Target, a thioredoxin domain-containing protein: MKTVLALTLFLNLLAAPRLAPLWQTNLEQAKNEAKAGHKLILLYFSGSDWCGPCIKLKKEIYESDAFTTYADKQLVLVRADFPRAKKNQLSAEQTAHNESLAERYNPDGQFPMTVLLDANGKVLRNWSGYPASLTLQSLINDIDAAAAAH

Starting minibinder, 66 residues: QSFYTFAEMLKKEEKTFAKLEAALAAGGKNRKKLEEDIEESRYWLGYAKRFRDMKQRHDQQQHQQQ

Modelled complex:
């Protein structure tokens, strides 16, 4: 009886969990979606397995319910990751794509780096690092202000 | 610390690579693991060169557009 209940609960959890926002890995696809949805693009440069401030930013802001609700309405999310560990290495194609994005949008190689783009890839604003002044509310306010001024 | 530069992380990795090579040269246990760690570090140090080249190209493009 307990085993059957645990299995039922597990299946229900598997059926429900597509509420988290999808971070895409291809900017050209994200541009097409942003055009179709009349959204902006948030491009996030991370070092997923070596960058402590990147991990904190992702956990505290990008994975929060309030951000995911805002992003679902307003943004197409793109992550350009630069992992160090062999087990986390990306394909050659994805690595080249992420490097091309860094050359254009993060040429100083700062991590984390968050860049707000319009649907054509024009930079509207960026945020370097994860300083104490960067909060969920300050980020949302900054995005709204940049969108209104565009 | 609120951010890292890729240059700072690569300077740290150069020290890691040198330490791994010294451990391999000293001989001892875990030679295969050390060789794997050296290759991982070498792969990531390769990123340093590509980032430096990218920044040089970016700076040239901005200069030419002035």
């Amino acid at each position: 009886m307990k085993t059957v209940l645990a299995l039922t609960l597990f299946l229900n959890l598997l059926a429900a969990p597509r509420l988290a926002p999808l971070w895409q890995t291809n900017l050209e696809q994200a541009k097409n979606e942003a055009k179709a949805g009349h959204k902006l693009i948030l491009l996030y440069f991370s070092g997923s397995d070596w960058c402590g401030p990147c991990i904190k930013l992702k956990k505290e802001i990008y994975e929060s319910d309030a951000f995911t609700t805002y992003a679902d309405k307003q943004l197409v999310l793109v992550r350009a990751d630069f992992p160090r560990a062999k087990k986390n290495q990306l394909s050659a194609e994805q690595t080249a794509h992420n490097e091309s994005l860094a050359e254009r949008y993060n040429p100083d190689g700062q991590f984390p780096m968050t860049v707000l783009l319009d649907a054509n890839g024009k930079v509207l604003r960026n945020w370097s690092g994860y300083p104490a002044s960067l909060t969920l509310q300050s980020l949302i306010n900054d995005i709204d202000a940049a969108a209104a001024a565009h | 610390q609120s951010f890292y530069t890729f240059a700072e992380m690569l300077k740290k990795e150069e020290k890691t690579f040198a330490k791994l090579e010294a451990a391999l040269a000293a001989g001892g246990k875990n030679r295969k693991k050390l060789e794997e760690d050296i290759e991982e570090s070498r792969y990531w140090l390769g990123y340093a060169k590509r980032f430096r080249d990218m920044k040089q190209r970016h700076d040239q493009q901005q200069h030419q557009q002035q």

The site is mostly loops. The binder's N-terminal segment makes backbone hydrogen bonds with target Gly109, Phe111 and Tyr130, while its two helices cover target Trp50 and Phe82. The target's basic Arg84 and Lys86 lie to one side, and its acidic Glu99, Glu103 and Asp108 to the other.

All structures and outcomes below are model predictions, plausible but not checked by experiment. Each design applies binder edits to the running best, initially the starting sequence.

## Design 1

The Phe6Gln/Lys55Asp variant is predicted to perform far worse than the running best. The model cannot place it reliably, so only the old contacts offer clues. Binder Phe6 lay against target Trp50 and Phe111, and Lys55 paired with target Asp108. Losing the ring and reversing the charge could both hurt.

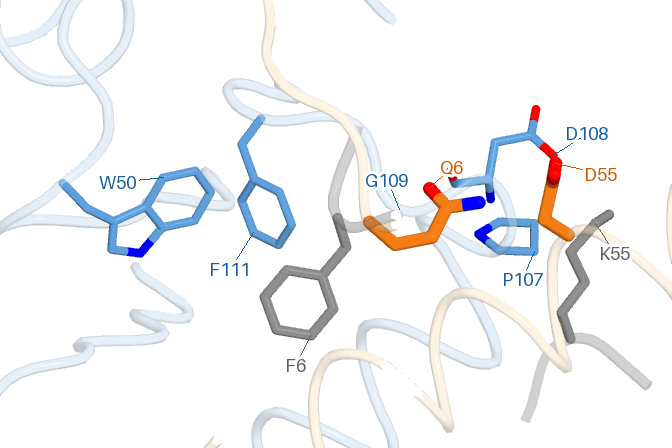
Phe6Gln/Lys55Asp, with old side chains gray, new ones orange, and target residues, including Trp50, Asp108 and Phe111, blue. Dashes in these pictures mark polar contacts in a single prediction; a bond that most other predictions lack is treated as absent in the text.

## Design 2

Per the model, binding after Tyr4Val/Phe6Met moves upward, and this becomes the running best. Both new residues keep their backbone hydrogen bonds and touch target Trp50, though packing against target Cys51 and Gly109 drops away. Smaller hydrophobic side chains may fit better around the target's bulky indole.

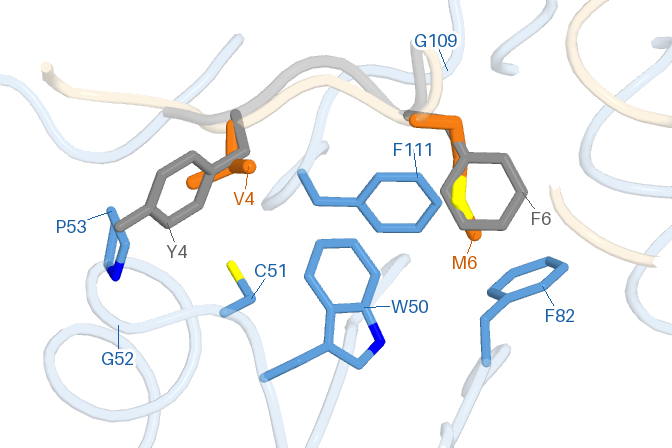
Tyr4Val/Phe6Met beside target Trp50, Pro53 and Phe111.

## Design 3

Glu40Trp/Lys55Val — predicted call: worse. The binder trades salt bridges with target Arg84 and Asp108 mainly for packing, probably a poor exchange on charged loops. Binder Trp44 also loses contact with target Trp50.

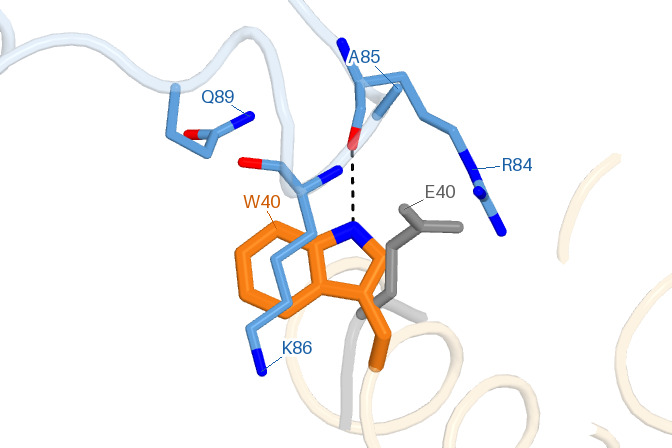
Glu40Trp beside target Arg84, Ala85, Lys86 and Gln89.

## Design 4

With Phe3Gln/Tyr43Arg/His58Arg, the binder is expected to be about as tight as the running best, which stays. Binder Gln3 leaves target Gln110 to hydrogen-bond with target Ser128. The arginines preserve contacts with target Gln89 and Pro107, suggesting that neither needs a ring.

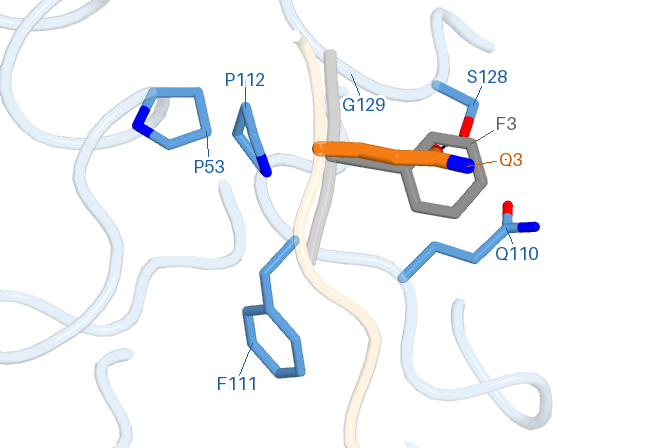
Phe3Gln beside target Gln110 and Ser128.

## Design 5

In the model, Arg50Lys/Met54Ile/Arg57Lys performs on par with the running best and is not kept. Binder Lys50 still touches target Glu99 but lacks the salt bridge, Ile54 additionally reaches target Pro107, and Lys57 retains the pairing with target Glu103. Conserving charge and hydrophobicity may explain why little changes.

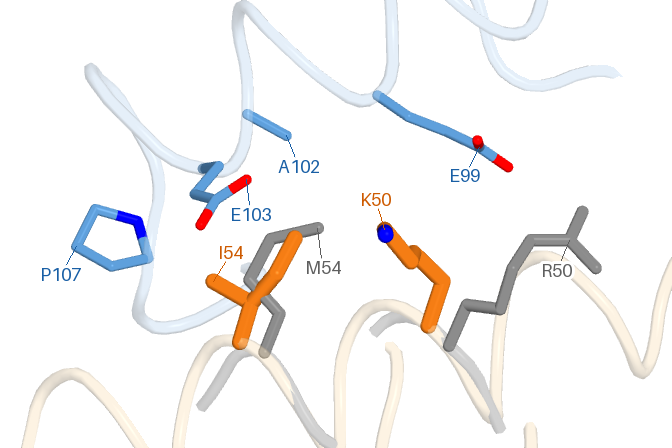
Arg50Lys/Met54Ile beside target Glu99, Glu103 and Pro107.

## Design 6

Computed binding after Arg50Tyr/Met54Arg/Lys55Arg moves sharply downward. Binder Tyr50 hydrogen-bonds to target Glu103, and Arg54 to the backbone of target Pro107. These bonds apparently cannot replace the lost salt bridges with target Glu99 and Asp108, and binder Arg55 finds no lasting partner.

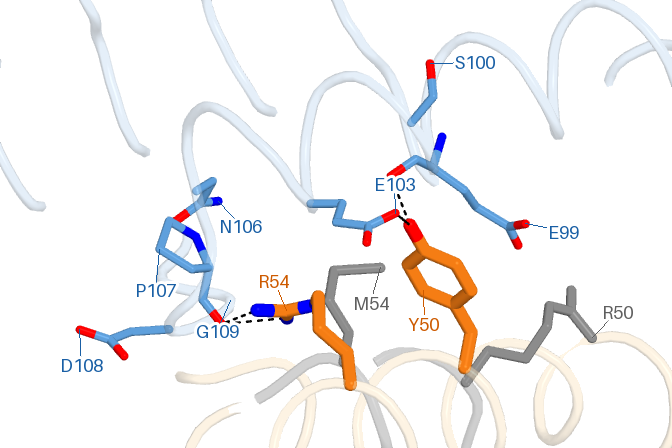
Arg50Tyr/Met54Arg beside target Glu99, Glu103 and Pro107.

## Design 7

Phe3Asp/Glu40Gln — predicted call: no real difference, so the running best stays. Binder Asp3 only grazes the surface where phenylalanine met target Gln110. Binder Gln40 loses the salt bridge with target Arg84 but keeps the hydrogen bond to the backbone of target Lys86, so an amide seems sufficient here.

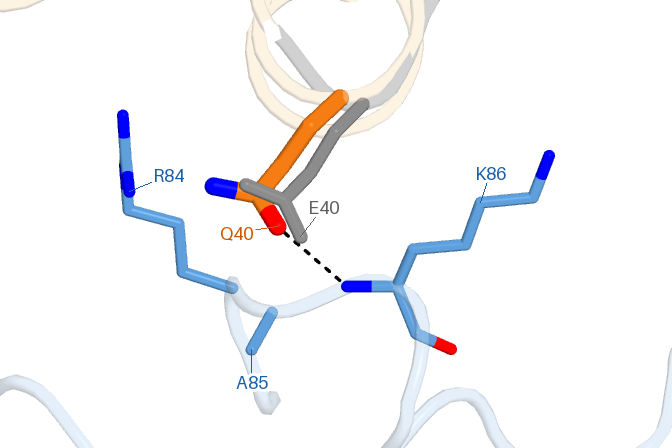
Glu40Gln beside target Arg84, Ala85 and Lys86.

## Design 8

Glu40Leu/Trp44Glu yields a predicted binder far looser than the running best. Binder Leu40 cannot make glutamate's polar contacts. Binder Glu44 pairs with target Arg84 but gives up target Trp50, suggesting that a salt bridge is a poor substitute for aromatic packing here.

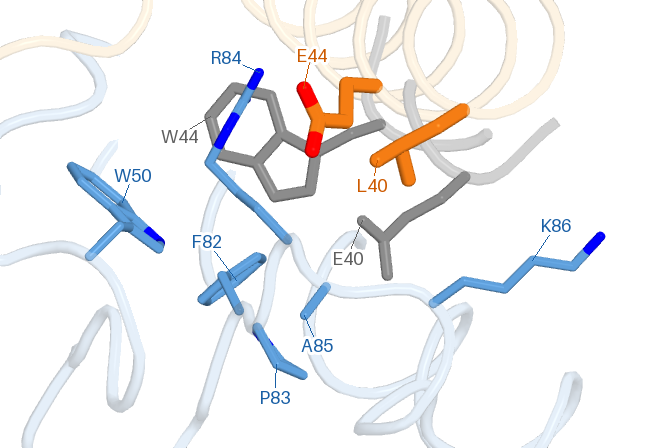
Glu40Leu/Trp44Glu beside target Trp50, Arg84 and Lys86.

## Design 9

The Ser41Trp/Trp44Gln/His58Ile variant is modelled to perform far worse than the running best. Binder Gln44 loses target Trp50, Trp41 finds no stable contact, and Glu40 no longer pairs with target Arg84. Binder Ile58 still meets target Pro107. The missing ring at position 44 is again a likely contributor.

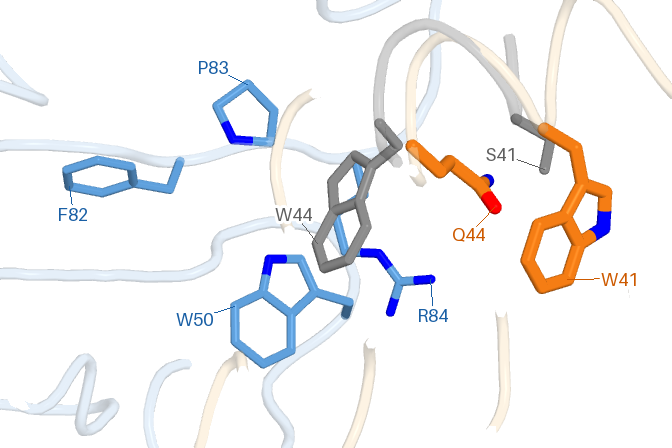
Ser41Trp/Trp44Gln beside target Trp50, Phe82 and Arg84.

## Design 10

Per the model, binding after Val4Leu/Glu13Asp moves downward. Binder Leu4 adds contact with target Cys51. Binder Asp13 keeps its salt bridge with target Arg84, but binder Glu40 loses its own, perhaps because the shorter acid draws the arginine away.

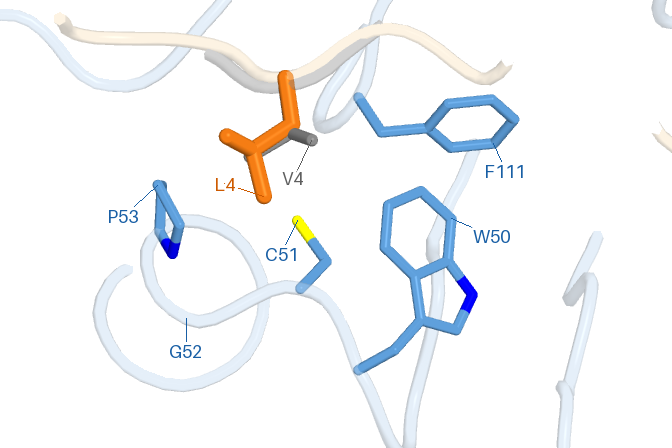
Val4Leu beside target Trp50, Cys51 and Pro53.

## Design 11

Met9Val/Glu36Ser/Tyr47His — predicted call: better, and all three edits carry forward. Binder His47 gives up target Thr95, stays against target Phe82 and gains a hydrogen bond to target Glu99. A small polar ring plausibly suits this border between aromatic and acidic surface, though its effect is not isolated. Binder Val9 keeps target Trp50, and Ser36 remains off the interface. Elsewhere, binder Trp44 gains target Phe82, and Met6 settles against target Gly109.

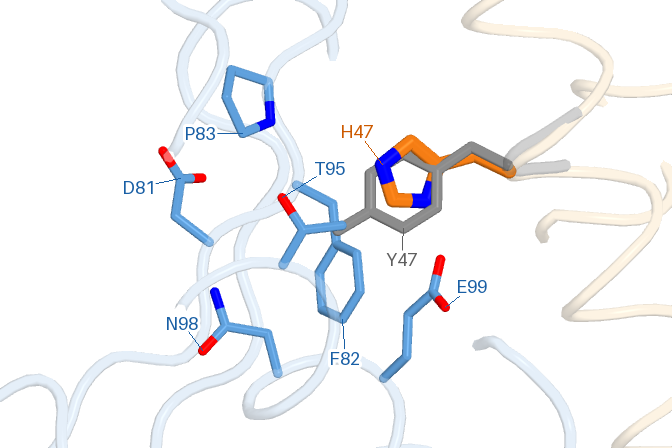
Tyr47His beside target Phe82, Thr95 and Glu99.

## Design 12

With Thr5Gln/Glu39Gln/Ser41Glu, the binder is expected to be far looser than the running best. Binder Gln5 gains hydrogen bonds with target Asp108 and Gln110, and Glu41 pairs with target Arg84. The losses may outweigh this: position 39's salt bridge with target Lys86, and the contacts of binder Val9 and Trp44 with target Trp50 and Phe82, respectively.

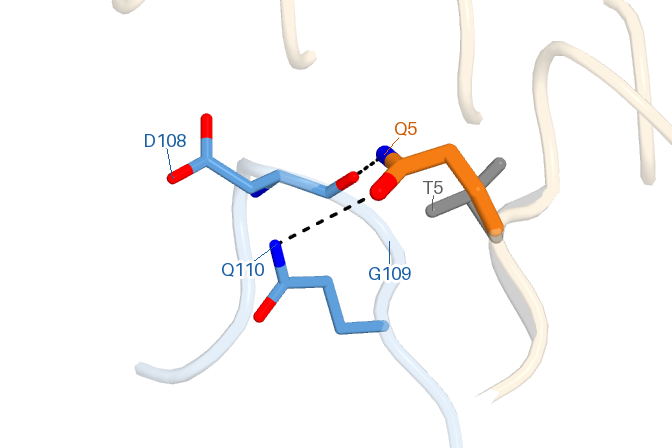
Thr5Gln beside target Asp108, Gly109 and Gln110.

## Design 13

Val4Ile/Tyr43Gln/Lys55Arg is predicted to perform on par with the running best and is not kept. Binder Ile4 adds target Pro53, while Gln43 mostly withdraws from target Gln89. Unlike in design 6, binder Arg55 holds the salt bridge with target Asp108, suggesting that either basic residue serves if it makes the pair.

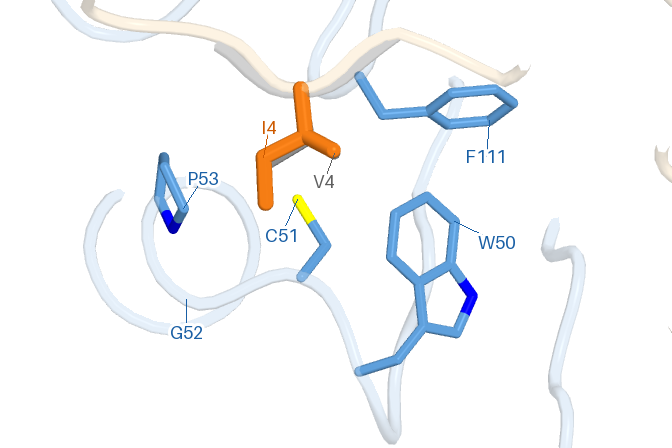
Val4Ile beside target Trp50, Pro53 and Phe111.

## Design 14

Modelled binding after Trp44Phe/Phe51Tyr/Met54Arg moves neither up nor down, and the running best stands. Binder Phe44 keeps target Trp50 and Arg84, so a smaller ring seems adequate. Binder Tyr51 adds hydrogen bonds to target Asn106, and Arg54 a salt bridge with target Glu99, without net benefit.

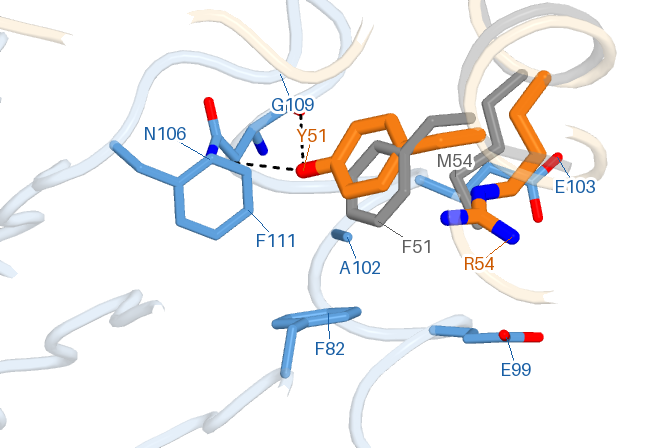
Phe51Tyr/Met54Arg beside target Phe82, Glu99 and Asn106.

## Design 15

Phe3Gln/Glu13Met/Lys55His — predicted call: far worse. Target Arg84 loses its salt bridges with binder positions 13 and 40, and binder His55 offers target Asp108 only a hydrogen bond. Since Phe3Gln is tolerated in design 4, the lost charge pairs are the likelier cause.

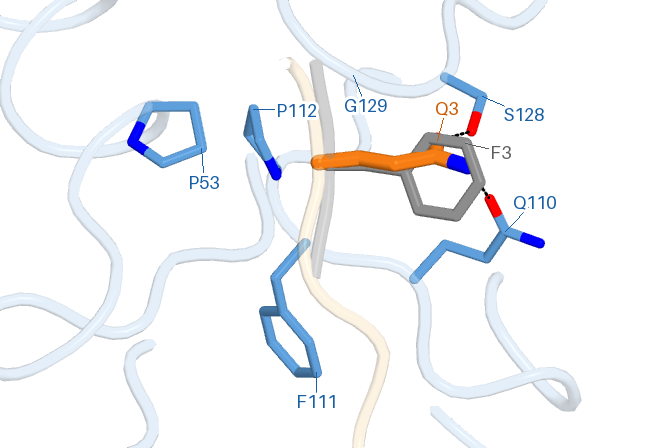
Phe3Gln beside target Gln110, Pro112 and Ser128.

## Design 16

Gln1Tyr/Val4Ile/Phe51Ser gives a binder computed to be about as tight as the running best, which stays. Contacts at binder positions 1 and 4 are unchanged. Binder Ser51 loses the ring's packing against target Phe82, Ala102 and Phe111, and the contacts do not explain why this is tolerated.

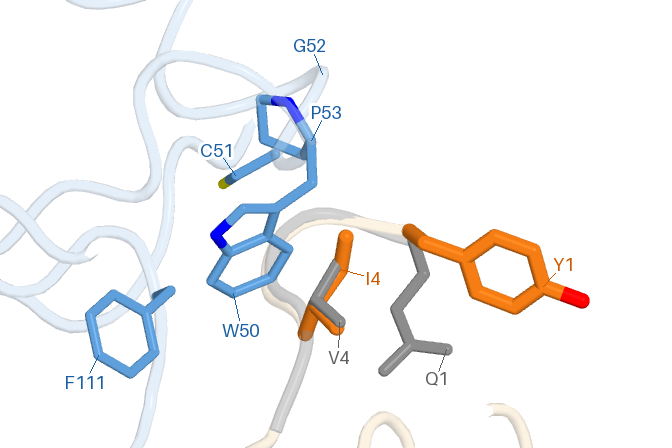
Gln1Tyr/Val4Ile beside target Trp50, Pro53 and Phe111.

## Design 17

In the model, Met6Leu/Ser41Glu/Arg57His performs far worse than the running best. Binder Leu6 keeps its backbone bond to target Gly109 but not the packing, and His57 forfeits the salt bridge with target Glu103. As in design 12, binder Glu41 pairs with target Arg84 while Trp44 loses target Phe82, hinting that the extra acid disturbs nearby packing.

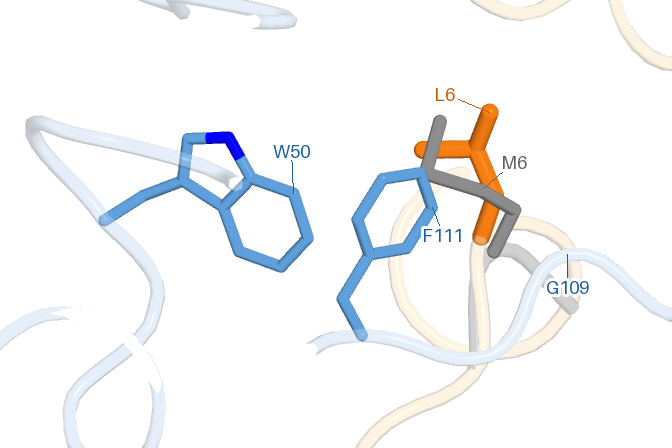
Met6Leu beside target Trp50, Gly109 and Phe111.

## Design 18

Predicted binding after Glu40Arg/His58Ile moves steeply downward. Binder Arg40 puts a positive charge next to target Arg84 and drops the hydrogen bond to target Lys86. Binder Ile58 retains target Pro107, so repulsion at position 40 is the more plausible cause.

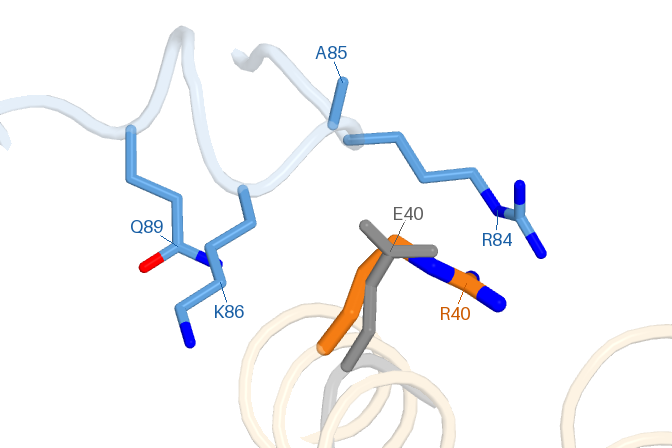
Glu40Arg beside target Arg84, Ala85 and Lys86.

## What the predictions favor

The overall best is design 11, which carries Tyr4Val/Phe6Met/Met9Val/Glu36Ser/Tyr47His. It is predicted to bind far better than the start, with a confidently modelled interface.

Its sequence: QSFVTMAEVLKKEEKTFAKLEAALAAGGKNRKKLESDIEESRYWLGHAKRFRDMKQRHDQQQHQQQ

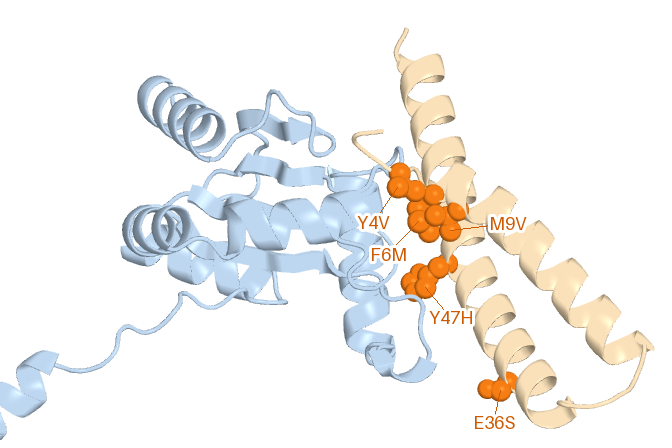
The final complex, with the target pale blue, the binder pale orange and side chains that differ from the start as orange spheres.

Because the edits come in groups, preferences at single positions are inferences. The predictions favor an N-terminal segment whose backbone at binder positions 2, 4 and 6 bonds to the target's loops, with modest hydrophobic side chains around target Trp50: valine or isoleucine at 4, methionine at 6 and valine at 9. They also favor an aromatic ring at binder position 44 and histidine at 47.

Around this core, they favor complementary charges. Target Arg84 is best met by glutamate at binder position 13 and glutamate or glutamine at 40, and target Asp108 and Glu103 by basic residues at 55 and 57. Binder positions 3, 43, 51 and 54 appear more permissive.

The predictions disfavor replacing the ring at 44 with a polar side chain, placing a positive or hydrophobic residue at 40, and enlarging binder Ser41. Added polar contacts tend not to pay when aromatic packing or established charge pairs are lost alongside them.